# Fitting a nanobody to a universal stress protein

The target, a universal stress protein from Actinomadura, poses a problem of mixed chemistry. Where a helix meets the strands of a sheet, greasy side chains lie among arginines and acids, so a binder has to cover nonpolar surface while accommodating the charges around it. Everything said here about structures and binding comes from computation, not measurement.

Target sequence: MLVHDRDVPAGLRRYAGEAVEVVIGHRGRGGFTELLLGSTGLRLAGHYPGPVIVVRDQTGTTAGEVVVGLDLTEDPEPALDYAFAAAAARGARLRALHAWRPAPLAAKAGVDLQGAARTLLNHLAAVLAPWQDRHPDIEIVRDVVIGHPVDELVESGATADLVVVGSRGRSFPLGSVSHGVIHHARCPVAVVRPYD

Starting nanobody: QVQLVESGGGLVQTGDSLRLSCAASGRTFSIRSMGWFRQAPGKERELVAAILLSDGRTYYADFAKGRFTISRDNAKNMLYLRMSSLKPEDTAVYYCAAGYKSLVVDEPEDYNYWGQGTQVTVSS

The predicted pose of the binder on its target:
Amino acid sequence: MLVHDRDVPAGLRRYAGEAVEVVIGHRGRGGFTELLLGSTGLRLAGHYPGPVIVVRDQTGTTAGEVVVGLDLTEDPEPALDYAFAAAAARGARLRALHAWRPAPLAAKAGVDLQGAARTLLNHLAAVLAPWQDRHPDIEIVRDVVIGHPVDELVESGATADLVVVGSRGRSFPLGSVSHGVIHHARCPVAVVRPYD
Amino acid sequence: QVQLVESGGGLVQTGDSLRLSCAASGRTFSIRSMGWFRQAPGKERELVAAILLSDGRTYYADFAKGRFTISRDNAKNMLYLRMSSLKPEDTAVYYCAAGYKSLVVDEPEDYNYWGQGTQVTVSS
């Protein structure tokens, strides 16, 4: 069931045309850990050119951590700009998470997994270096995991203050990762679009 | 903030077995990996074994395969290293380590917290 039109506070609507970001939320579901995104909120997240924050009831202990999901095949700048600003504002650690799957027939997975994962980690570190230089006070965890991006971001989000994901384009509908994370995450989710 | 305290080191003879323990305390729920490292005098700190906390997968240095076993007791927040068939070249200070990374665990820089170390000396 989708919850409609009460997800956007009135004060936030007056800035929507020129806003830096838009915040939408869900009504509570009596201790529900599963969130329902209203049709207005989903359409806004898919069409608004700036950042869209889907706010949820969050339960449990958080690690003081902002998680940013990185695909490594797309421009990381919009998502990283947002994630670092969010971590700084919260006094939180930043976890840069890349999820990948090794080939299905990797019979040598245990031996090769560390080497392949280290190569991806080194690439991730290179991508992050300019932001690390600009934000020396933010603790950064560079993390590579085996699994589907949605599952791994949802899992990391269980203890995170915020999960940041990019959108693959400016057009509706959202990409499958951002759509899945919005629907399943147990913390607030920021969806950040490519710069013009 | 995580504190790690090793125990169980000592002087043993070639061929003996020894079990090292590491007690973890503090904000441990954010830890994704743990491992054992060792450092002999004049040498760099090197991986002995690591364990991923999410699924229990383990990794061993070549010299440790078949002789050493890493294990964890989640309820007690304890990490163990069972060492058997010890050789004089296993003589080193052994360190417990814990880190935030979920998969890449084979280098010292992959870890954020370290114990003070426990000496293992294997006489011939």
């Amino acid at each position: 069931m989708l919850v409609h039109d009460r997800d956007v506070p009135a004060g936030l609507r007056r800035y929507a045309g020129e806003a830096v970001e838009v915040v939408i939320g869900h009504r509570g579901r009596g201790g529900f850990t599963e969130l329902l995104l209203g049709s207005t909120g989903l359409r806004l997240a898919g069409h608004y050119p700036g950042p869209v924050i889907v706010v949820r009831d969050q339960t449990g202990t958080t690690a003081g951590e902002v998680v940013v999901g990185l695909d490594l095949t797309e421009d990381p700048e919009p998502a990283l700009d947002y994630a670092f600003a969010a971590a700084a504002a919260r006094g939180a650690r930043l976890r840069a998470l890349h999820a990948w799957r090794p080939a299905p027939l990797a019979a040598k997975a245990g031996v090769d997994l560390q080497g392949a994962a280290r190569t991806l980690l080194n690439h991730l570190a290179a991508v992050l270096a300019p932001w690390q230089d600009r934000h020396p006070d933010i603790e950064i965890v560079r993390d590579v995991v085996i699994g589907h991006p949605v599952d791994e971001l949802v899992e990391s989000g269980a203890t995170a203050d915020l999960v940041v994901v990019g959108s693959r384009g400016r057009s509706f509908p959202l990409g499958s990762v951002s759509h899945g994370v919005i629907h399943h995450a147990r913390c607030p989710v920021a969806v950040v679009r490519p710069y013009d | 903030q995580v504190q790690l305290v090793e125990s169980g080191g000592g002087l043993v003879q070639t061929g003996d077995s020894l079990r090292l323990s590491c007690a973890a305390s503090g904000r441990t729920f954010s830890i994704r990996s743990m491992g054992w490292f060792r450092q002999a005098p004049g040498k760099e700190r090197e991986l002995v074994a690591a364990i991923l906390l999410s699924d229990g997968r383990t990794y061993y240095a070549d010299f440790a395969k078949g002789r050493f076993t890493i294990s964890r007791d989640n309820a007690k927040n304890m990490l163990y290293l069972r060492m058997s068939s010890l050789k004089p070249e296993d003589t080193a200070v052994y360190y417990c380590a814990a880190g935030y990374k979920s998969l890449v665990v084979d280098e010292p820089e992959d870890y954020n917290y370290w114990g003070q170390g426990t000496q293992v000396t294997v006489s011939s």

Numbering runs sequentially along each chain and follows no antibody scheme. In the starting model, the binder's CDR3 lies across the target's R93, R95, V141 to I146, and the helix carrying Q114, A117, R118 and L121, with CDR1 alongside. Each step makes replacements in the parent sequence, meaning the best design so far.

## Step 1: V104I and V105G

For the V104I, V105G variant, predicted affinity declines sharply. In the parent sequence, V104 rests on the target's A117, R118 and L121, while V105 makes a backbone hydrogen bond to Q114. The variant cannot be placed reliably. Extra bulk at 104 or a looser backbone at 105 could be responsible.

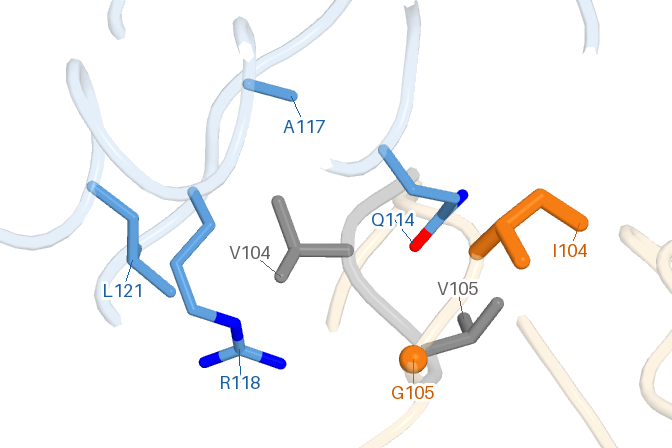
V104I and V105G, superimposed on the parent's pose near target Q114, A117, R118 and L121, with old side chains gray, new ones orange and target residues blue. Only one of the repeated predictions is pictured each time, with dashes for its possible hydrogen bonds; the discussion ignores those that don't recur across predictions.

## Step 2: L103N

With L103N, the predicted association seems to deteriorate severely. The binder's L103 sits between helix and strand, against the target's A117, V144 and I146, with its backbone bonded to Q114. Asparagine yields no trustworthy model of the complex, probably because its amide would give up water to enter a largely nonpolar patch.

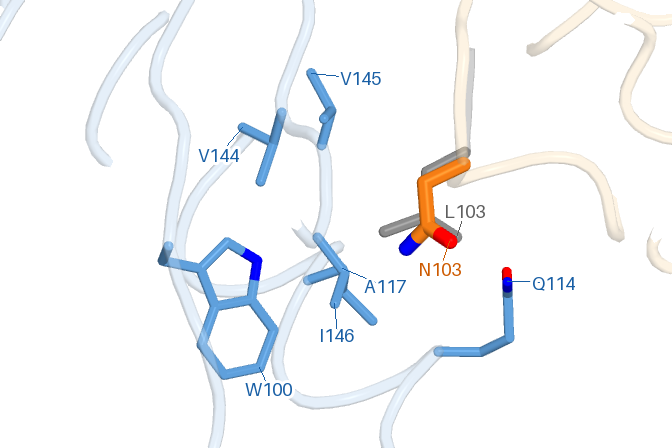
L103N with target W100, Q114, A117 and V144 to I146.

## Step 3: V105Y and D106Y

Compared with the parent sequence, the binder carrying V105Y and D106Y shows a large loss of predicted affinity. V105 bonds to the target's Q114 through its backbone, and D106 forms a salt bridge with R118. Tyrosines remove that charge and may crowd the loop, but with the pose uncertain, neither effect can be singled out.

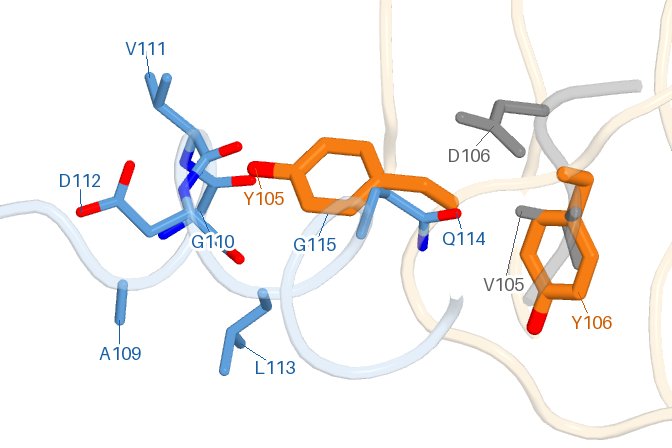
V105Y and D106Y, superimposed on the parent's pose beside target A109 to G115.

## Step 4: S102R, L103M and V104Y

For the S102R, L103M, V104Y variant, modelled affinity declines. The parent's S102 bonds to the target's D143 through both backbone and side chain, just ahead of the hydrophobic pair at 103 and 104. No dependable pose emerges. Arginine might look a natural partner for D143, but this closely fitted stretch may lack room for these longer side chains.

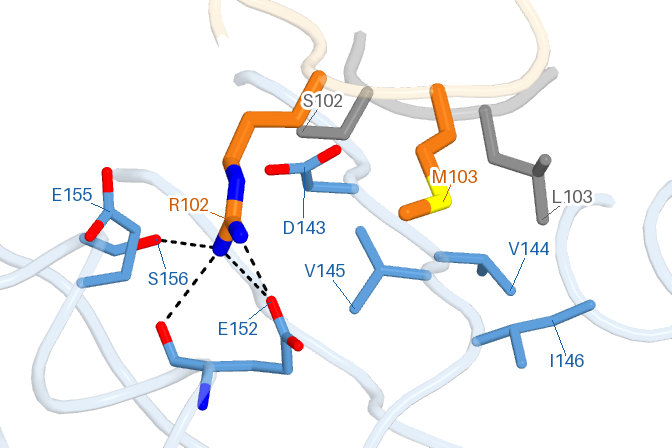
S102R and L103M with target D143 to I146, E152, E155 and S156.

## Step 5: Y100L

With Y100L, the predicted association seems to improve. The binder's tyrosine hydrogen-bonds to the target's R93, lies against R93 and V141, and makes a backbone bond to R95. Leucine keeps the packing and the backbone bond, giving up the bond to R93. Meanwhile the binder's S30 gains bonds to R93 and R95, and its K101 comes away from L121. The smaller side chain may let CDR1 settle closer. Y100L joins the parent sequence.

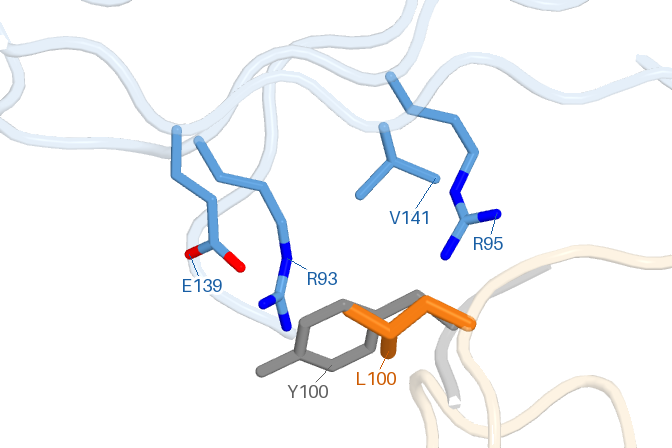
Y100L with target R93, R95, E139 and V141.

## Step 6: F29H, R32Y and D110S

Relative to the new parent sequence, the binder carrying F29H, R32Y and D110S shows a steep loss of computed affinity. The parent's F29 touches the target's T61 and T159, its R32 sits near the similarly charged R95, and its D110 pairs with R118. The variant's position is unresolved. Any relief of repulsion at 32 apparently fails to offset the other changes, which include removing a salt-bridge partner.

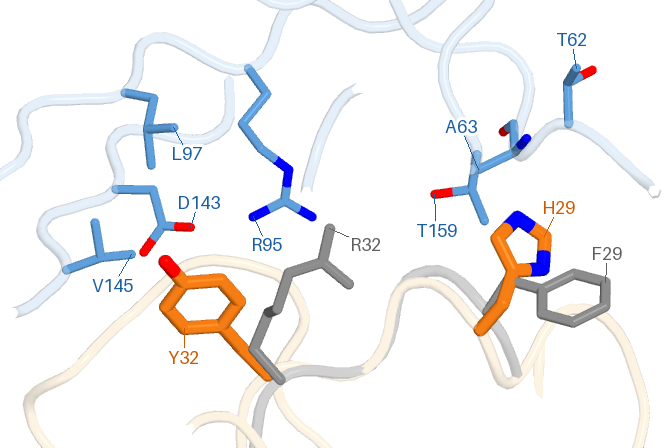
F29H and R32Y, superimposed on the parent's pose near target T62, A63, R95 and T159.

## Step 7: L103I

For the L103I variant, predicted affinity declines. Isoleucine keeps the backbone bond to the target's Q114 and still meets A117, V144 and I146, but misses V145, which the parent's leucine now reaches. The binder's S30 also loses its bond to R93. Since these side chains are isomers, shape probably matters: isoleucine branches nearer the backbone and fills the space differently.

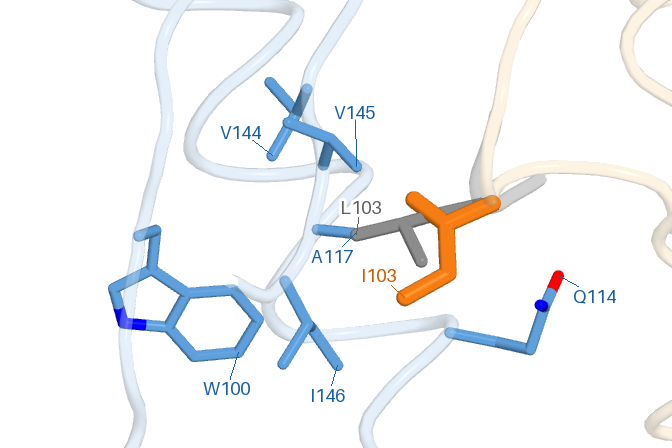
L103I with target W100, Q114, A117 and V144 to I146.

## Step 8: L103G, E107R and D110G

With L103G, E107R and D110G, the modelled association seems to deteriorate greatly. The glycines remove the leucine lodged against the target's A117 and V144 to I146, and an aspartate paired with R118. The parent's E107 only grazes R118. No credible pose remains; the deleted side chains are plausible causes, though the three replacements cannot be separated.

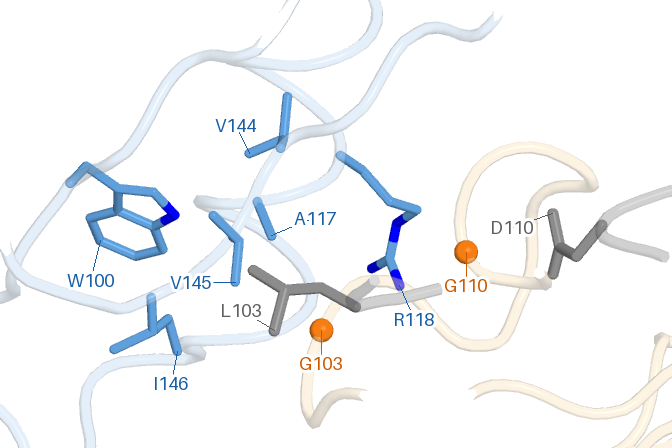
L103G and D110G with target A117, R118 and V144 to I146.

## Step 9: S30G, K101Q and E107R

Against the parent sequence, the binder carrying S30G, K101Q and E107R shows a gain in predicted affinity. G30 gives up serine's bond to the target's R93 but keeps the backbone bond to R95. Where lysine only brushes R142 and D143, Q101 hydrogen-bonds to the R142 backbone. R107 lies against R118 despite their like charges, as arginines can when their flat ends stack. The binder's R27 also gains a bond to the target's G64 backbone. The new backbone contacts may explain the gain, but no replacement is isolated. All three are carried forward.

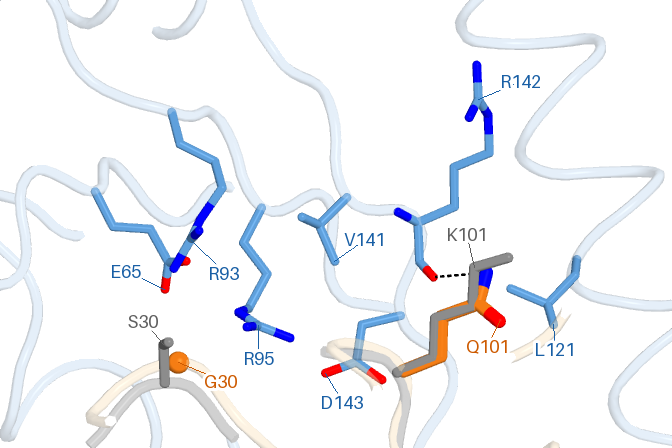
S30G and K101Q with target R93, R95 and V141 to D143.

## Step 10: R32L, Y59L and V104G

For the R32L, Y59L, V104G variant, computed affinity falls steeply. The parent's R32 now lies against the target's R95 and bonds to S156, Y59 in CDR2 skims Q114, and V104 covers part of the helix. The variant finds no well-defined placement. Leucine cannot make arginine's side-chain bond, and glycine offers little packing, so either could contribute.

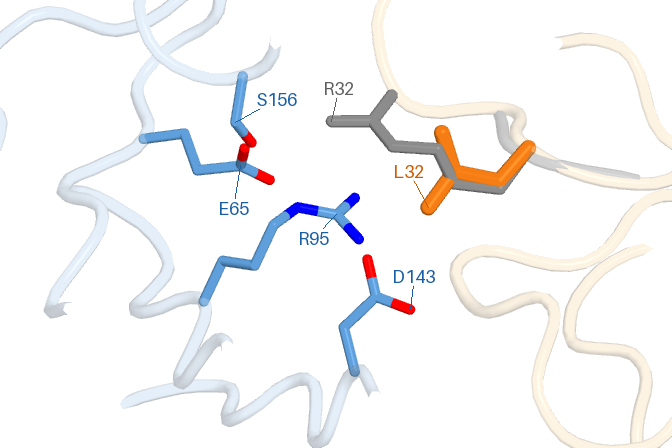
R32L, superimposed on the parent's pose near target E65, R95, D143 and S156.

## Step 11: G30K and L100F

With G30K and L100F, the predicted association seems to deteriorate badly. K30 packs against the target's R95 and forms a salt bridge with E155, while F100 keeps V141 and trades R93 for R95. Yet both positions lose their backbone bonds to R95, and the binder's S102 loses its bonds to D143. Added packing by the binder's F29, Q101 and V104 does not compensate. The larger side chains may push the loops out of register with the strands.

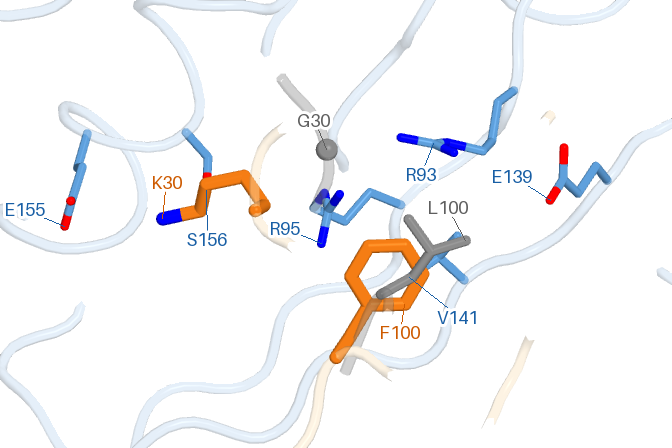
L100F and G30K with target R93, R95, V141 and E155.

## Step 12: L100V, D106G and R107Y

Compared with the parent sequence, the binder carrying L100V, D106G and R107Y shows a large loss of modelled affinity. V100 retains the target's V141 and the backbone bond to R95 but no longer reaches R93. G106 forfeits the salt bridge to R118 and most contact with Q114, while Y107 still rests on R118. In CDR1, R27 and G30 lose their bonds to the target's G64 and R95. The cost is probably shared among these losses.

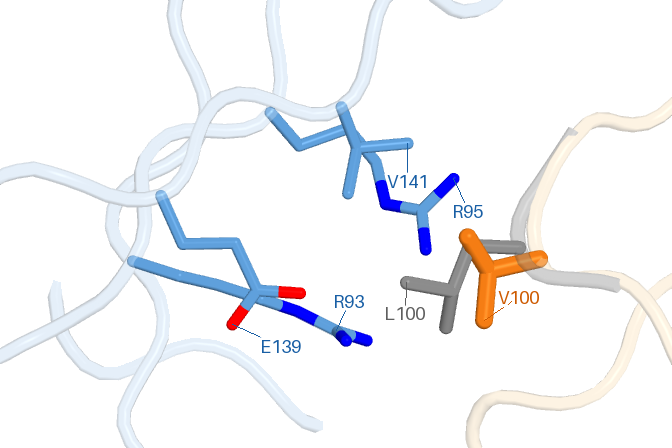
L100V with target R93, R95, E139 and V141.

## Step 13: F29H, R32G and V105G

For the F29H, R32G, V105G variant, predicted affinity drops heavily. In the parent sequence, F29 touches the target's A63 and T159, R32 engages R95 and S156, and V105 bonds to Q114. The model cannot settle on a pose. The glycines may loosen both loops, besides removing the arginine's contacts.

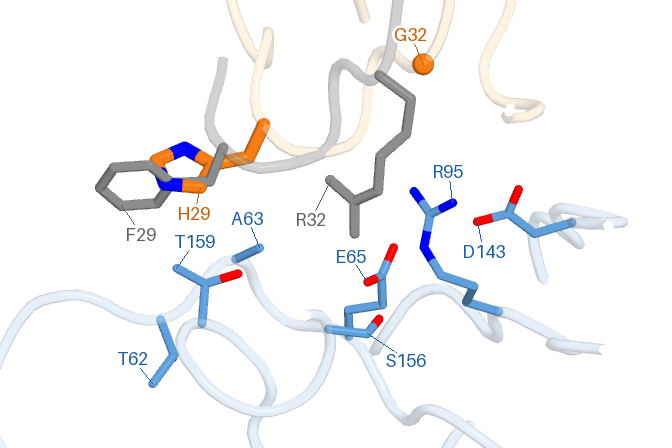
F29H and R32G with target A63, R95, S156 and T159.

## Step 14: L100R, R107Y and Y113A

With L100R, R107Y and Y113A, the computed association seems to deteriorate markedly. The parent's L100 nestles against the target's R93 and V141, R107 leans on R118, and Y113 lies at the fringe near R93 and E139. The variant has no reliable placement. A positive charge at 100, close to the target's R93 and R95, is one possible cause.

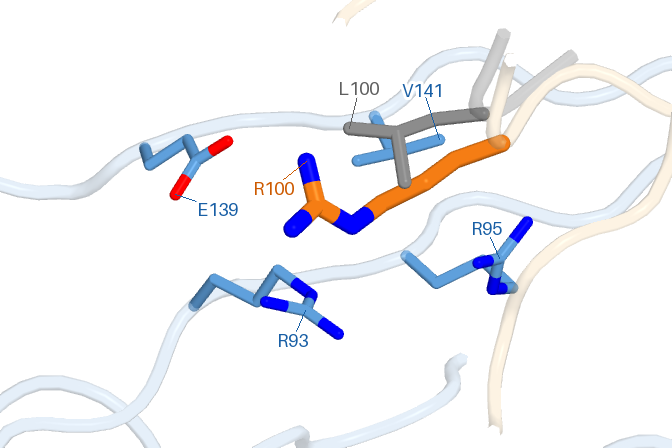
L100R with target R93, R95, E139 and V141.

## Step 15: V104E

Relative to the parent sequence, the binder carrying V104E shows a severe loss of predicted affinity. Glutamate gains a salt bridge to the target's R118 and still touches L121, but leaves A117. Next door, the binder's L103 loses V145 and V105 loses its bond to Q114; farther off, R27 loses a bond to the A63 backbone. With the binder's D106 and D110 already serving R118, another acid probably adds too little to repay the disturbed fit.

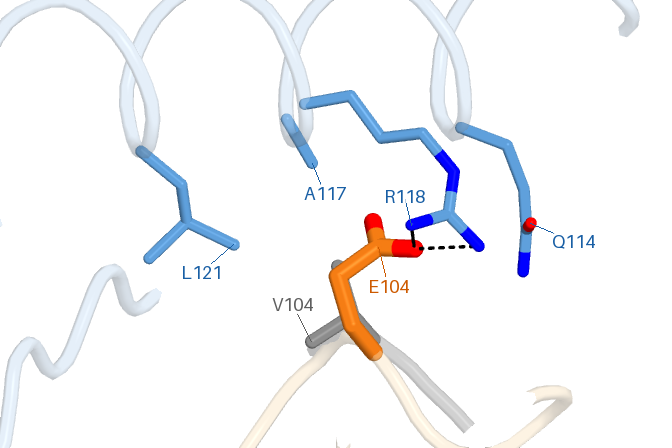
V104E with target Q114, A117, R118 and L121.

## Step 16: F29S and S33T

For the F29S, S33T variant, predicted affinity improves. S29 keeps phenylalanine's contact with the target's T159 and drops the one with A63. Neither serine nor threonine at 33 touches the target consistently. The contacts do not explain this gain, and it cannot be assigned to either replacement. Both enter the parent sequence.

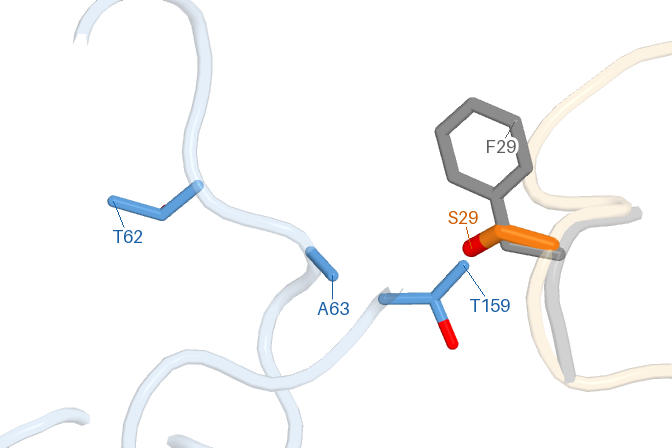
F29S with target T62, A63 and T159.

## Step 17: R27L and V105I

With R27L and V105I, the modelled association seems to deteriorate. The parent's R27, although near the positive R93 of the target, bonds to the backbone of A63 and G64; leucine makes no lasting contact. I105 preserves the bond to Q114. The binder's V104 regains A117, which it no longer touches in this parent, but Q101 loses its bond to R142 and L103 loses V144. The missing arginine bonds may matter, as may a shift in CDR3.

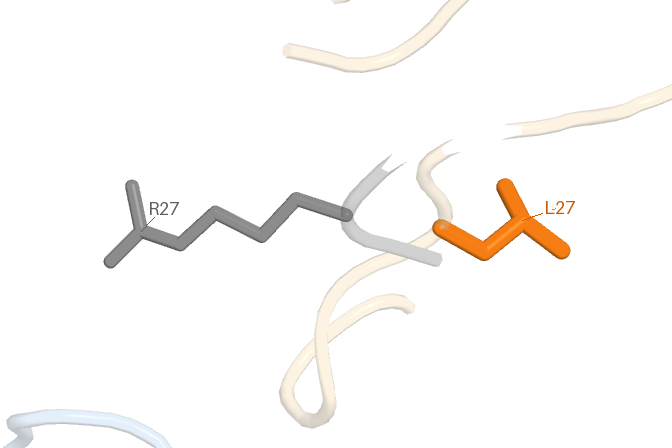
R27L, with the parent binder superimposed on the new pose and no target residue near enough to draw.

## What this target asks of a binder

The best design comes from step 16 and carries F29S, S30G, S33T, Y100L, K101Q and E107R. Its interface is modelled with confidence, and its predicted binding is far better than that of the starting nanobody.

Final sequence: QVQLVESGGGLVQTGDSLRLSCAASGRTSGIRTMGWFRQAPGKERELVAAILLSDGRTYYADFAKGRFTISRDNAKNMLYLRMSSLKPEDTAVYYCAAGLQSLVVDRPEDYNYWGQGTQVTVSS

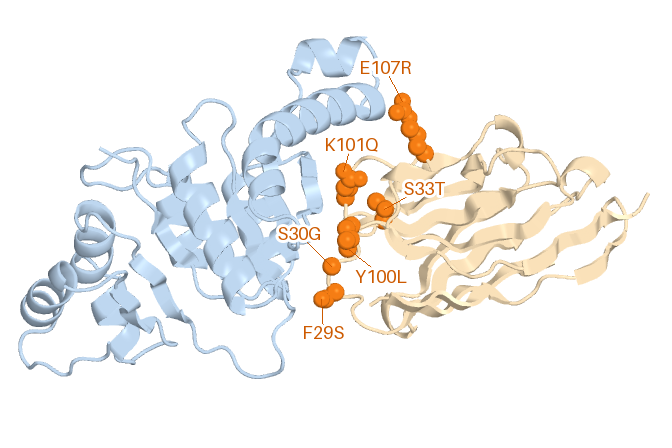
The final complex, with the target pale blue, the binder pale orange and side chains that differ from the start as orange spheres.

The predictions favor a CDR3 with closely fitted aliphatic side chains. Leucine suits binder position 100, against the target's R93 and V141, and position 103, against A117 and V144 to I146. Valine suits 104, against R118 and L121. These three positions have the clearest support, because each is tested by a single replacement.

Around them, the favored design uses Q101 and S102 to hydrogen-bond to the target's R142 and D143, and the backbone at 103 and 105 to hold Q114. Its aspartates at 106 and 110 pair with R118, and arginine is accommodated at 107. In CDR1, the predictions favor small residues at 29 and 30, with arginines at 27 and 32 bonding to the target's A63–G64 backbone and S156. These preferences are less certain, since they come from combined replacements.

The models argue against an amide or early branching at 103, an acid at 104, and combinations that strip side chains from the center of CDR3 or remove the partners of R118. Charge alone is a poor guide here: the favored design tolerates arginine beside arginine, while variants that gain a salt bridge but lose backbone hydrogen bonds are predicted to bind much more weakly.